# A nanobody against a Williamsia DUF6966 protein

A helical methionine, its flexible, greasy side chain set among charged neighbours, marks this site on the DUF6966 domain-containing protein from Williamsia. Nothing here has been tested at the bench: the structures and all effects on binding are a model's predictions.

Target sequence: MSDAGDGVDIPEHLLGLLQGFELALETAGENFWARRIGEIRAAIAVGDPYAVQRLFTSFGGSGSLNDLQLEGDVRRMSSEIYLIAKETWHQIRHAN

Starting nanobody (VHH): EVQLQASGGGLVQAGGSLRLSCAASGSIRSITGMAWYRQSPGKERELVAKSFSEFTLYADSVKGRFTISNDAAKNTVDLQMNSLKPEDTAVYYCNANVLRRVGGPYEIEDVWGQGTQVTVSS

Computed backbone of the complex, before any changes:
């Protein structure tokens, strides 16, 4: 059942993944990124479409999530989140 | 509402095993993840293991000894605890993350089960 208004639906799966990823980053001692992911998650939850852009762009450039040398399940979490953020942001950009 | 029922605690000797089980009921479609936490006297509650999506997380202190598993058909999450040590002694709590949207923003709330005591004697 649709749970959003007009335009692009925010995938409920993404919010659960971000909460789990936030905890994974805390467990790995990556407190800066854990806090930033938590802030992005909260903004996405309230419907800020630019938070999805901020999430997507967190994976590129110097000082990005990719610089963290994540391994194992945390790396796979990061990759899945990236793909969902990319797709969701693409949909948001084209909804107009 | 989501309700959690935990079971399986007890007293065991070091090196032994226990299996905790947590059953969820109610609005279970809203659950995005389930976890076990523990709390020893004088310490803050800490994550032991979490299951969400296709992923699991473990505290470093339990990796290789504990296994979280879920059964989607029964909406249960179990924690198999092997090679138990005295430092694993704690009250263990089942946790579920529940996604809510009531005409407004999404929120993820924590739902907690009753604690179950695990005591590992040397």
């Amino acid at each position: 059942m649709s749970d959003a208004g007009d335009g692009v639906d925010i995938p409920e799966h993404l919010l659960g993944l971000l909460q789990g990823f936030e905890l994974a980053l805390e467990t790995a001692g990556e407190n800066f990124w854990a806090r930033r992911i938590g802030e992005i998650r909260a903004a996405i939850a309230v419907g800020d479409p630019y938070a999805v852009q901020r999430l997507f762009t967190s994976f590129g450039g110097s000082g990005s999530l990719n610089d963290l040398q994540l391994e194992g399940d945390v790396r796979r979490m990061s990759s899945e989140i990236y793909l969902i953020a990319k797709e969701t942001w693409h949909q948001i950009r084209h909804a107009n | 509402e989501v309700q959690l029922q935990a079971s399986g605690g007890g007293l065991v000797q070091a090196g032994g095993s226990l299996r905790l089980s947590c059953a969820a009921s109610g609005s279970i479609r809203s659950i995005t993840g389930m976890a076990w936490y523990r709390q020893s006297p004088g310490k803050e509650r800490e994550l032991v293991a979490k299951s969400f999506s296709e992923f699991t997380l473990y505290a470093d202190s339990v990796k290789g000894r504990f296994t979280i598993s879920n059964d989607a058909a029964k909406n249960t999450v179990d924690l198999q605890m092997n090679s138990l040590k005295p430092e694993d002694t704690a009250v263990y709590y089942c946790n579920a993350n529940v996604l809510r949207r009531v005409g407004g923003p999404y929120e993820i709330e924590d739902v907690w089960g009753q604690g179950t005591q695990v005591t590992v004697s040397s």

Numbering runs sequentially along each chain, without an antibody scheme. At the start, the nanobody's CDR2 covers that methionine, M77, along with target L17, G20, L23 and A24, while CDR3 lies against target E12, L15, Q19, A45 and V46. All substitutions are in the nanobody. Each mutant is built on and compared with the baseline, the best design so far.

## The CDR2 rim and the CDR3 patch

S53N makes the modelled interaction far weaker. Binder S53 only grazes target L17 and E80, and the mutant cannot be placed reliably, so the contacts do not explain the loss.

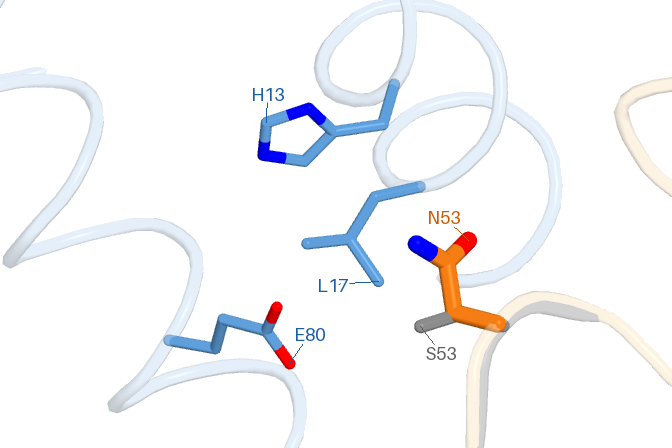
S53N near target H13, L17 and E80, with the old side chain gray, the new one orange and target residues blue. Throughout, dashed lines are the polar contacts of just the one model drawn; the text counts only contacts that most of the models share.

With L99I+P105I, the modelled interaction gets stronger, and this mutant becomes the baseline. Binder I99 keeps leucine's contact with target E12 and also reaches L15, while I105 rests on target V46 as proline did. Elsewhere, binder R101 gains a salt bridge to target D9, and Y106 a hydrogen bond to the target's I10 backbone. Better hydrophobic fit may contribute, but neither substitution can be credited alone.

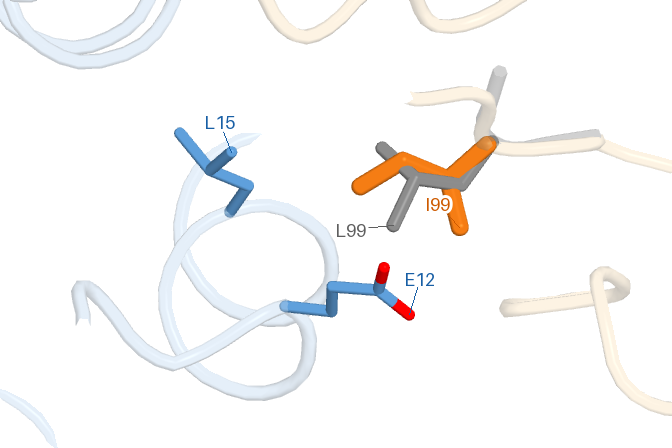
L99I beside target E12 and L15.

N97S+Y106T leaves the modelled interaction about the same and is not kept. Binder S97 hydrogen-bonds to target Q19, where asparagine packed. T106 gives up tyrosine's bond to target I10 and its packing against E12 and A45, but retains L15 and the backbone-to-backbone hydrogen bond with A45. Either the ring is dispensable or the substitutions offset each other.

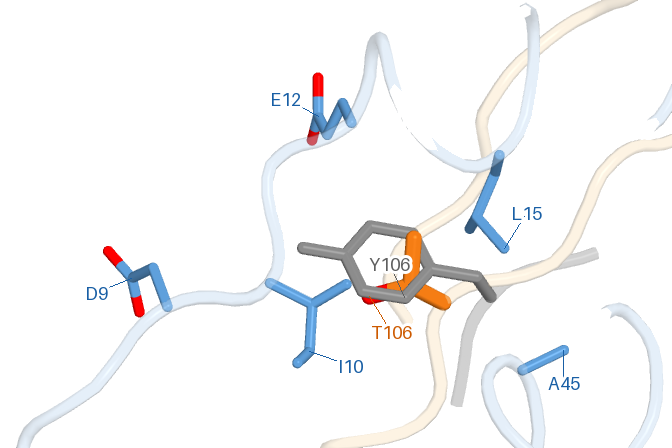
Y106T with target I10, E12, L15 and A45.

S53R+Y58W weakens the modelled interaction. Binder R53 settles against target H13, which serine only brushed, and position 58 stays marginal to target T27 with either ring. The added contact does not explain the decline, which could come from either substitution.

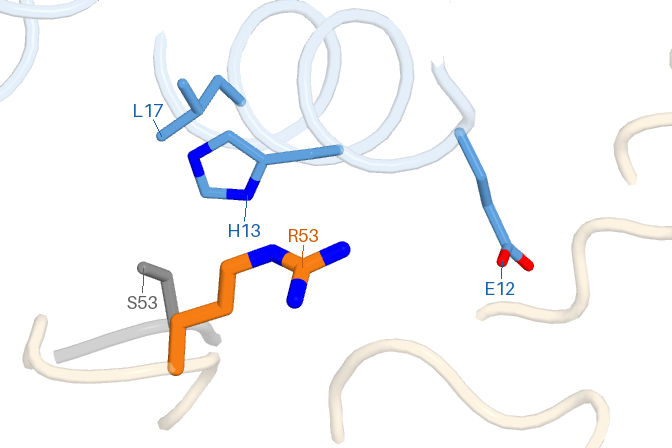
S53R near target E12, H13 and L17.

For I99L+R101F, the modelled interaction is weaker. Binder L99 still meets target E12 and L15, but F101 loses the D9 salt bridge and finds no lasting partner. Binder Y106 also trades its hydrogen bond to target I10 for one to E12. The effects of shape, charge and this rearrangement cannot be separated.

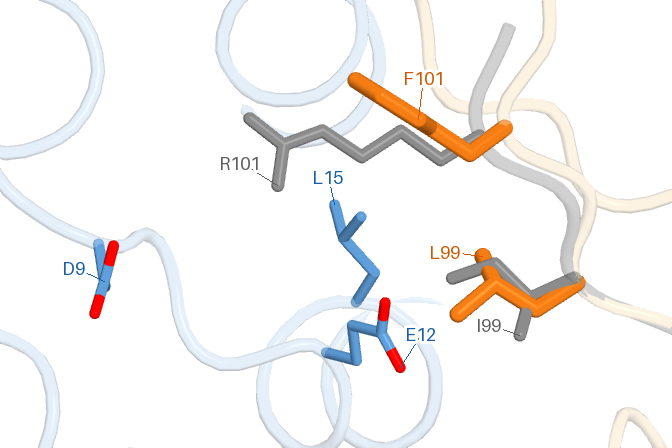
I99L+R101F with target D9, E12 and L15.

T56S+I99Y also yields a weaker modelled interaction. Binder position 56 still skims target D73, and Y99 meets target E12 and L15 just as isoleucine does. The larger ring may fit less comfortably, though the unchanged partners offer no explanation.

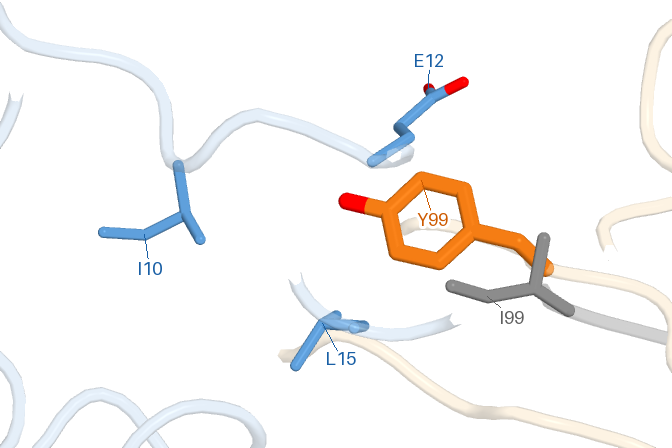
I99Y beside target I10, E12 and L15.

## CDR2 over target G20 and M77

Under L57F, the modelled interaction becomes much weaker. Binder L57 lies on target L23 and A24, whereas the mutant has no dependable pose. A second ring may crowd a surface already occupied by binder F52.

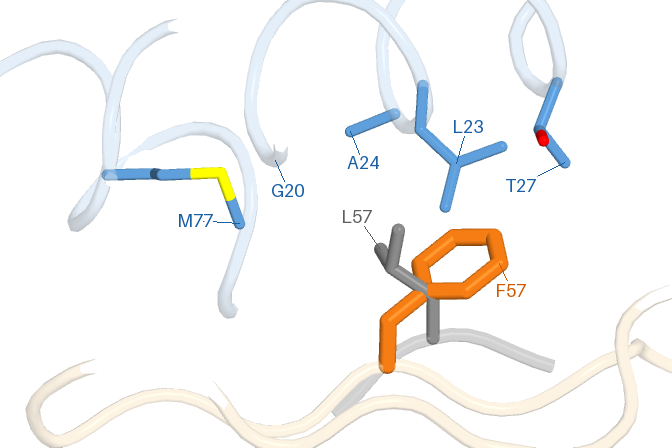
L57F among target G20, L23, A24 and M77.

F52V sharply weakens the modelled interaction. Binder F52 covers target L17, G20 and M77, and the valine mutant cannot be positioned with confidence. Glycine has no side chain and leaves a hollow on a helix, which valine, with only leucine at binder position 57, plausibly leaves unfilled.

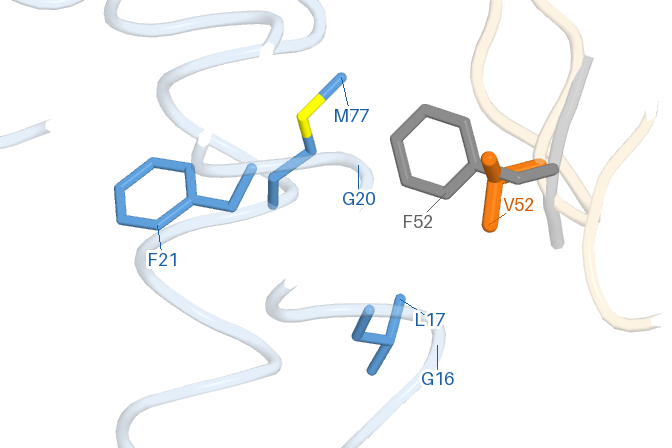
F52V laid onto the earlier design's pose, with target L17, G20 and M77.

F52V+I105V likewise gives a far weaker modelled interaction. No trustworthy pose shows what becomes of the contacts of binder F52, or of I105 with target V46. F52V alone already causes a large loss, so this says little about I105V.

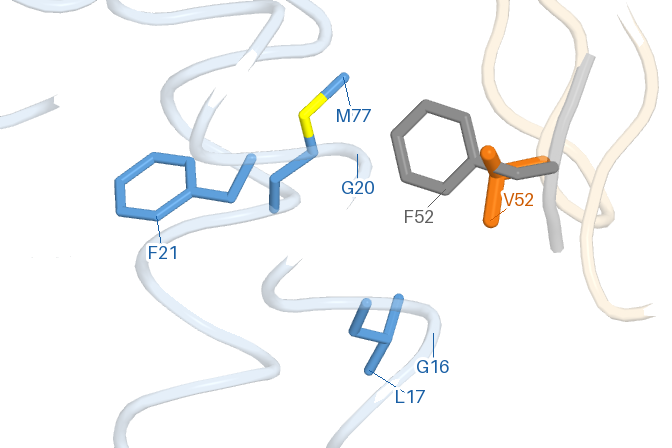
F52V from the double mutant, laid onto the earlier design's pose near target L17, G20 and M77.

F52V+L57F strengthens the modelled interaction, and both substitutions join the baseline. Binder V52 keeps target L17 and M77 but releases G20. F57 retains target L23 and A24, takes over G20, and extends to V74 and M77.

Each substitution is very damaging alone, so the gain belongs to the pair. The likely reason is that the surface over target G20 needs one ring and has room for only one. Judging these positions separately would miss the exchange.

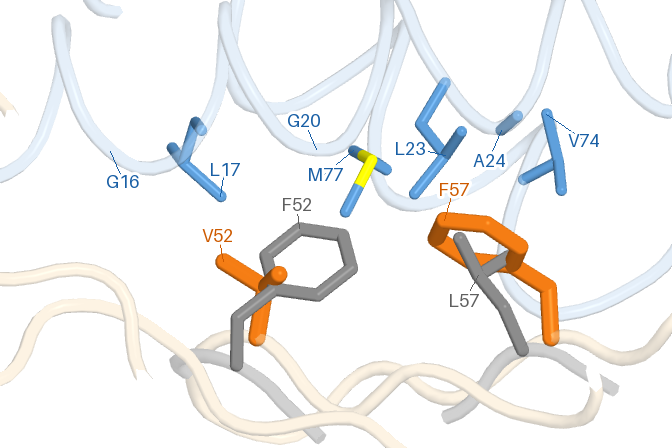
F52V+L57F against target L17, G20, L23, A24, V74 and M77.

## Polar edges and hydrophobic contacts of both loops

With T56N+R101Y, the modelled interaction holds roughly steady, and the baseline stays. Binder position 56 hydrogen-bonds to target D73 through its backbone, which asparagine can do as well as threonine. Y101 loses the salt bridge to target D9 and makes no stable contact, suggesting that this charge pair is not essential.

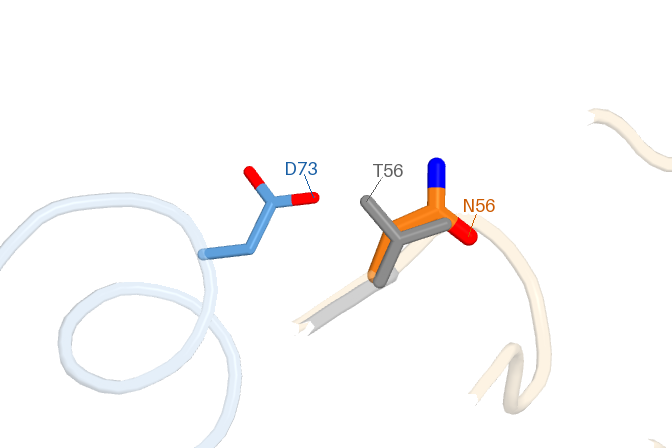
T56N next to target D73.

F57M+Y106V leaves the modelled interaction far weaker, with the nanobody in a different pose. Of the ring's broad footprint, binder M57 keeps only target L23. V106 sits on target A42 and A43, away from tyrosine's partners I10, E12, L15 and A45. Flexible methionine may replace a flat ring poorly, but either substitution could drive the move.

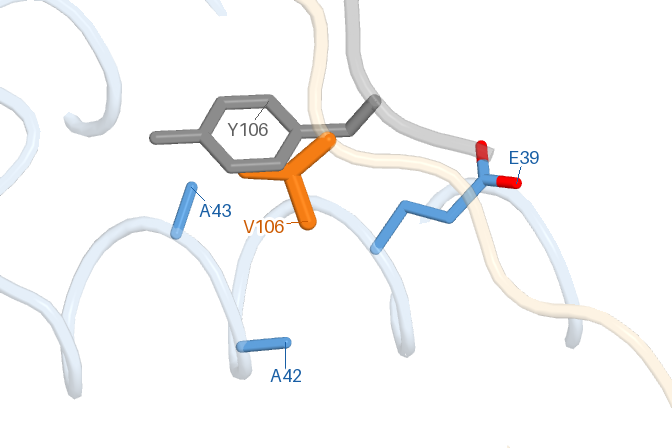
Y106V with target E39, A42 and A43, the old binder laid onto the new pose.

After I99N+R101K, the modelled interaction weakens greatly. The baseline has binder I99 on target E12 and L15 and R101 paired with target D9, while the mutant's placement is uncertain. Lysine preserves the charge, so polar asparagine beside target L15 is the likelier culprit, though it is not tested alone.

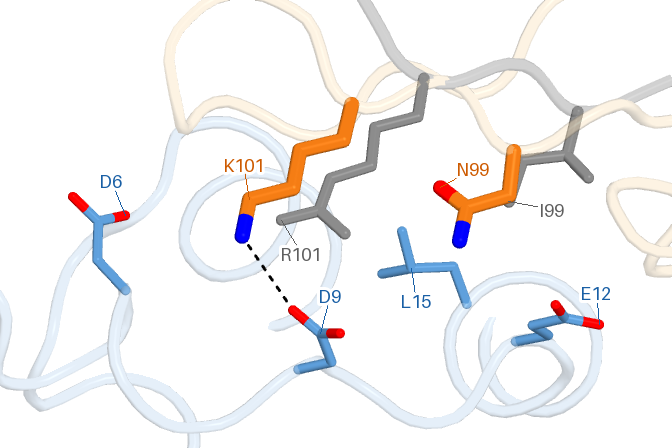
I99N+R101K near target D6, D9, E12 and L15.

F57L+I99L produces a much weaker modelled interaction. The pose shifts and neither leucine holds a steady contact. Binder T32 also leaves target G16, F55 leaves target D73, and Y106 loses its bond to target I10. The mutant recreates the ringless V52 and L57 pairing, which may account for much of the loss.

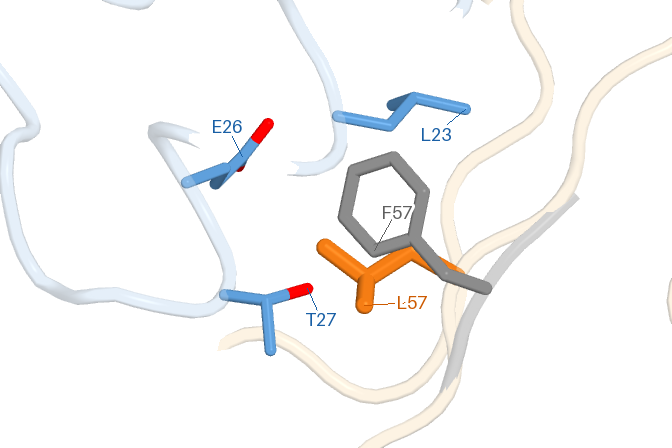
F57L with target L23, E26 and T27, the old binder laid onto the new pose.

## CDR2 between target L17 and E80

S53L weakens the modelled interaction severely. Binder S53 lies just within reach of target H13 and L17, and leucine yields no convincing pose. Since polar asparagine and nonpolar leucine both do badly, size or loop shape probably matters here more than direct contact.

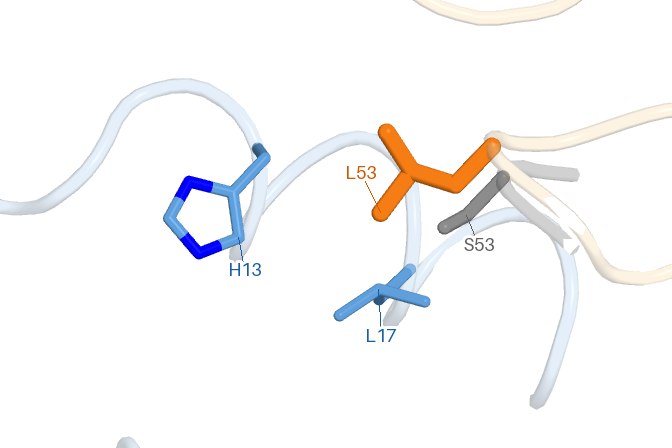
S53L beside target H13 and L17.

For V52F+F55N, the modelled interaction is far weaker. In the baseline, binder V52 touches target L17 and M77, and F55 spans target L17, D73, R76, M77 and E80. The mutant has no reliable placement. It both removes that broad aromatic contact and restores the apparently crowded F52 and F57 pairing, and either might suffice.

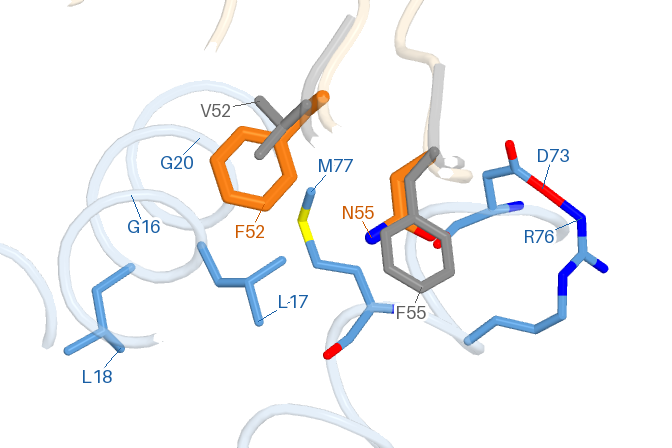
V52F+F55N laid onto the earlier design's pose, with target L17, G20, D73, R76 and M77.

F55Y makes the modelled interaction stronger and is carried forward. Binder Y55 keeps all of phenylalanine's packing partners and adds a hydrogen bond to target E80, while binder T56 gains a further one to target D73. Tyrosine seems suited to this boundary, offering a ring to the hydrophobic surface and a hydroxyl to the acidic edge.

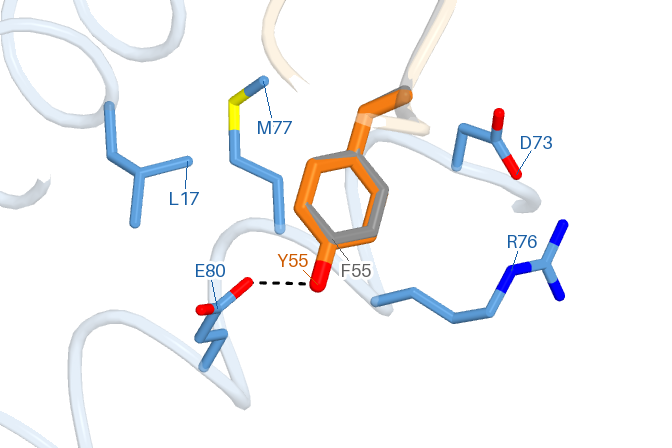
F55Y among target L17, D73, R76, M77 and E80.

## The whole interface

The best design overall is F52V+F55Y+L57F+L99I+P105I, with a confidently predicted interface and a modelled interaction far stronger than at the start.

Final sequence: EVQLQASGGGLVQAGGSLRLSCAASGSIRSITGMAWYRQSPGKERELVAKSVSEYTFYADSVKGRFTISNDAAKNTVDLQMNSLKPEDTAVYYCNANVIRRVGGIYEIEDVWGQGTQVTVSS

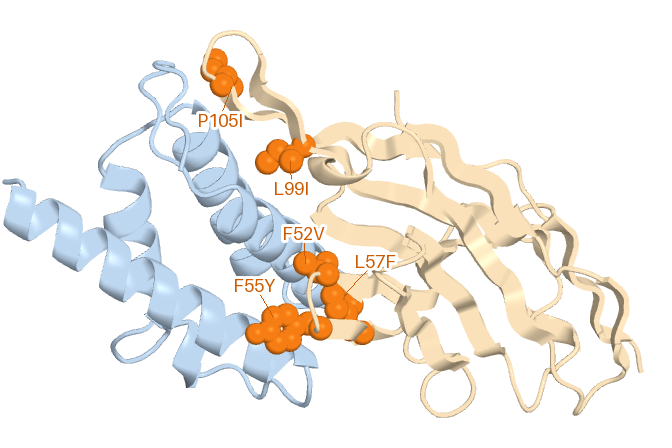
The final complex, with the target pale blue, the binder pale orange and side chains that differ from the start as orange spheres.

The predictions favor a single aromatic ring over target G20, best supplied by binder F57 with a small valine at 52. They prefer tyrosine at binder position 55, covering target L17 and M77 while bonding to E80. In CDR3 they favor isoleucines at 99 and 105, introduced together, against target L15 and V46. Binder Y106 adds packing and a backbone bond to target A45, although threonine is tolerated there alongside N97S. The salt bridge from binder R101 looks secondary, and its target partner is D6 rather than D9 in the final model.

The predictions argue against rings at both binder positions 52 and 57, or at neither, and against enlarging S53. Every mutant that replaces binder I99 also fares worse, though always in company with another substitution.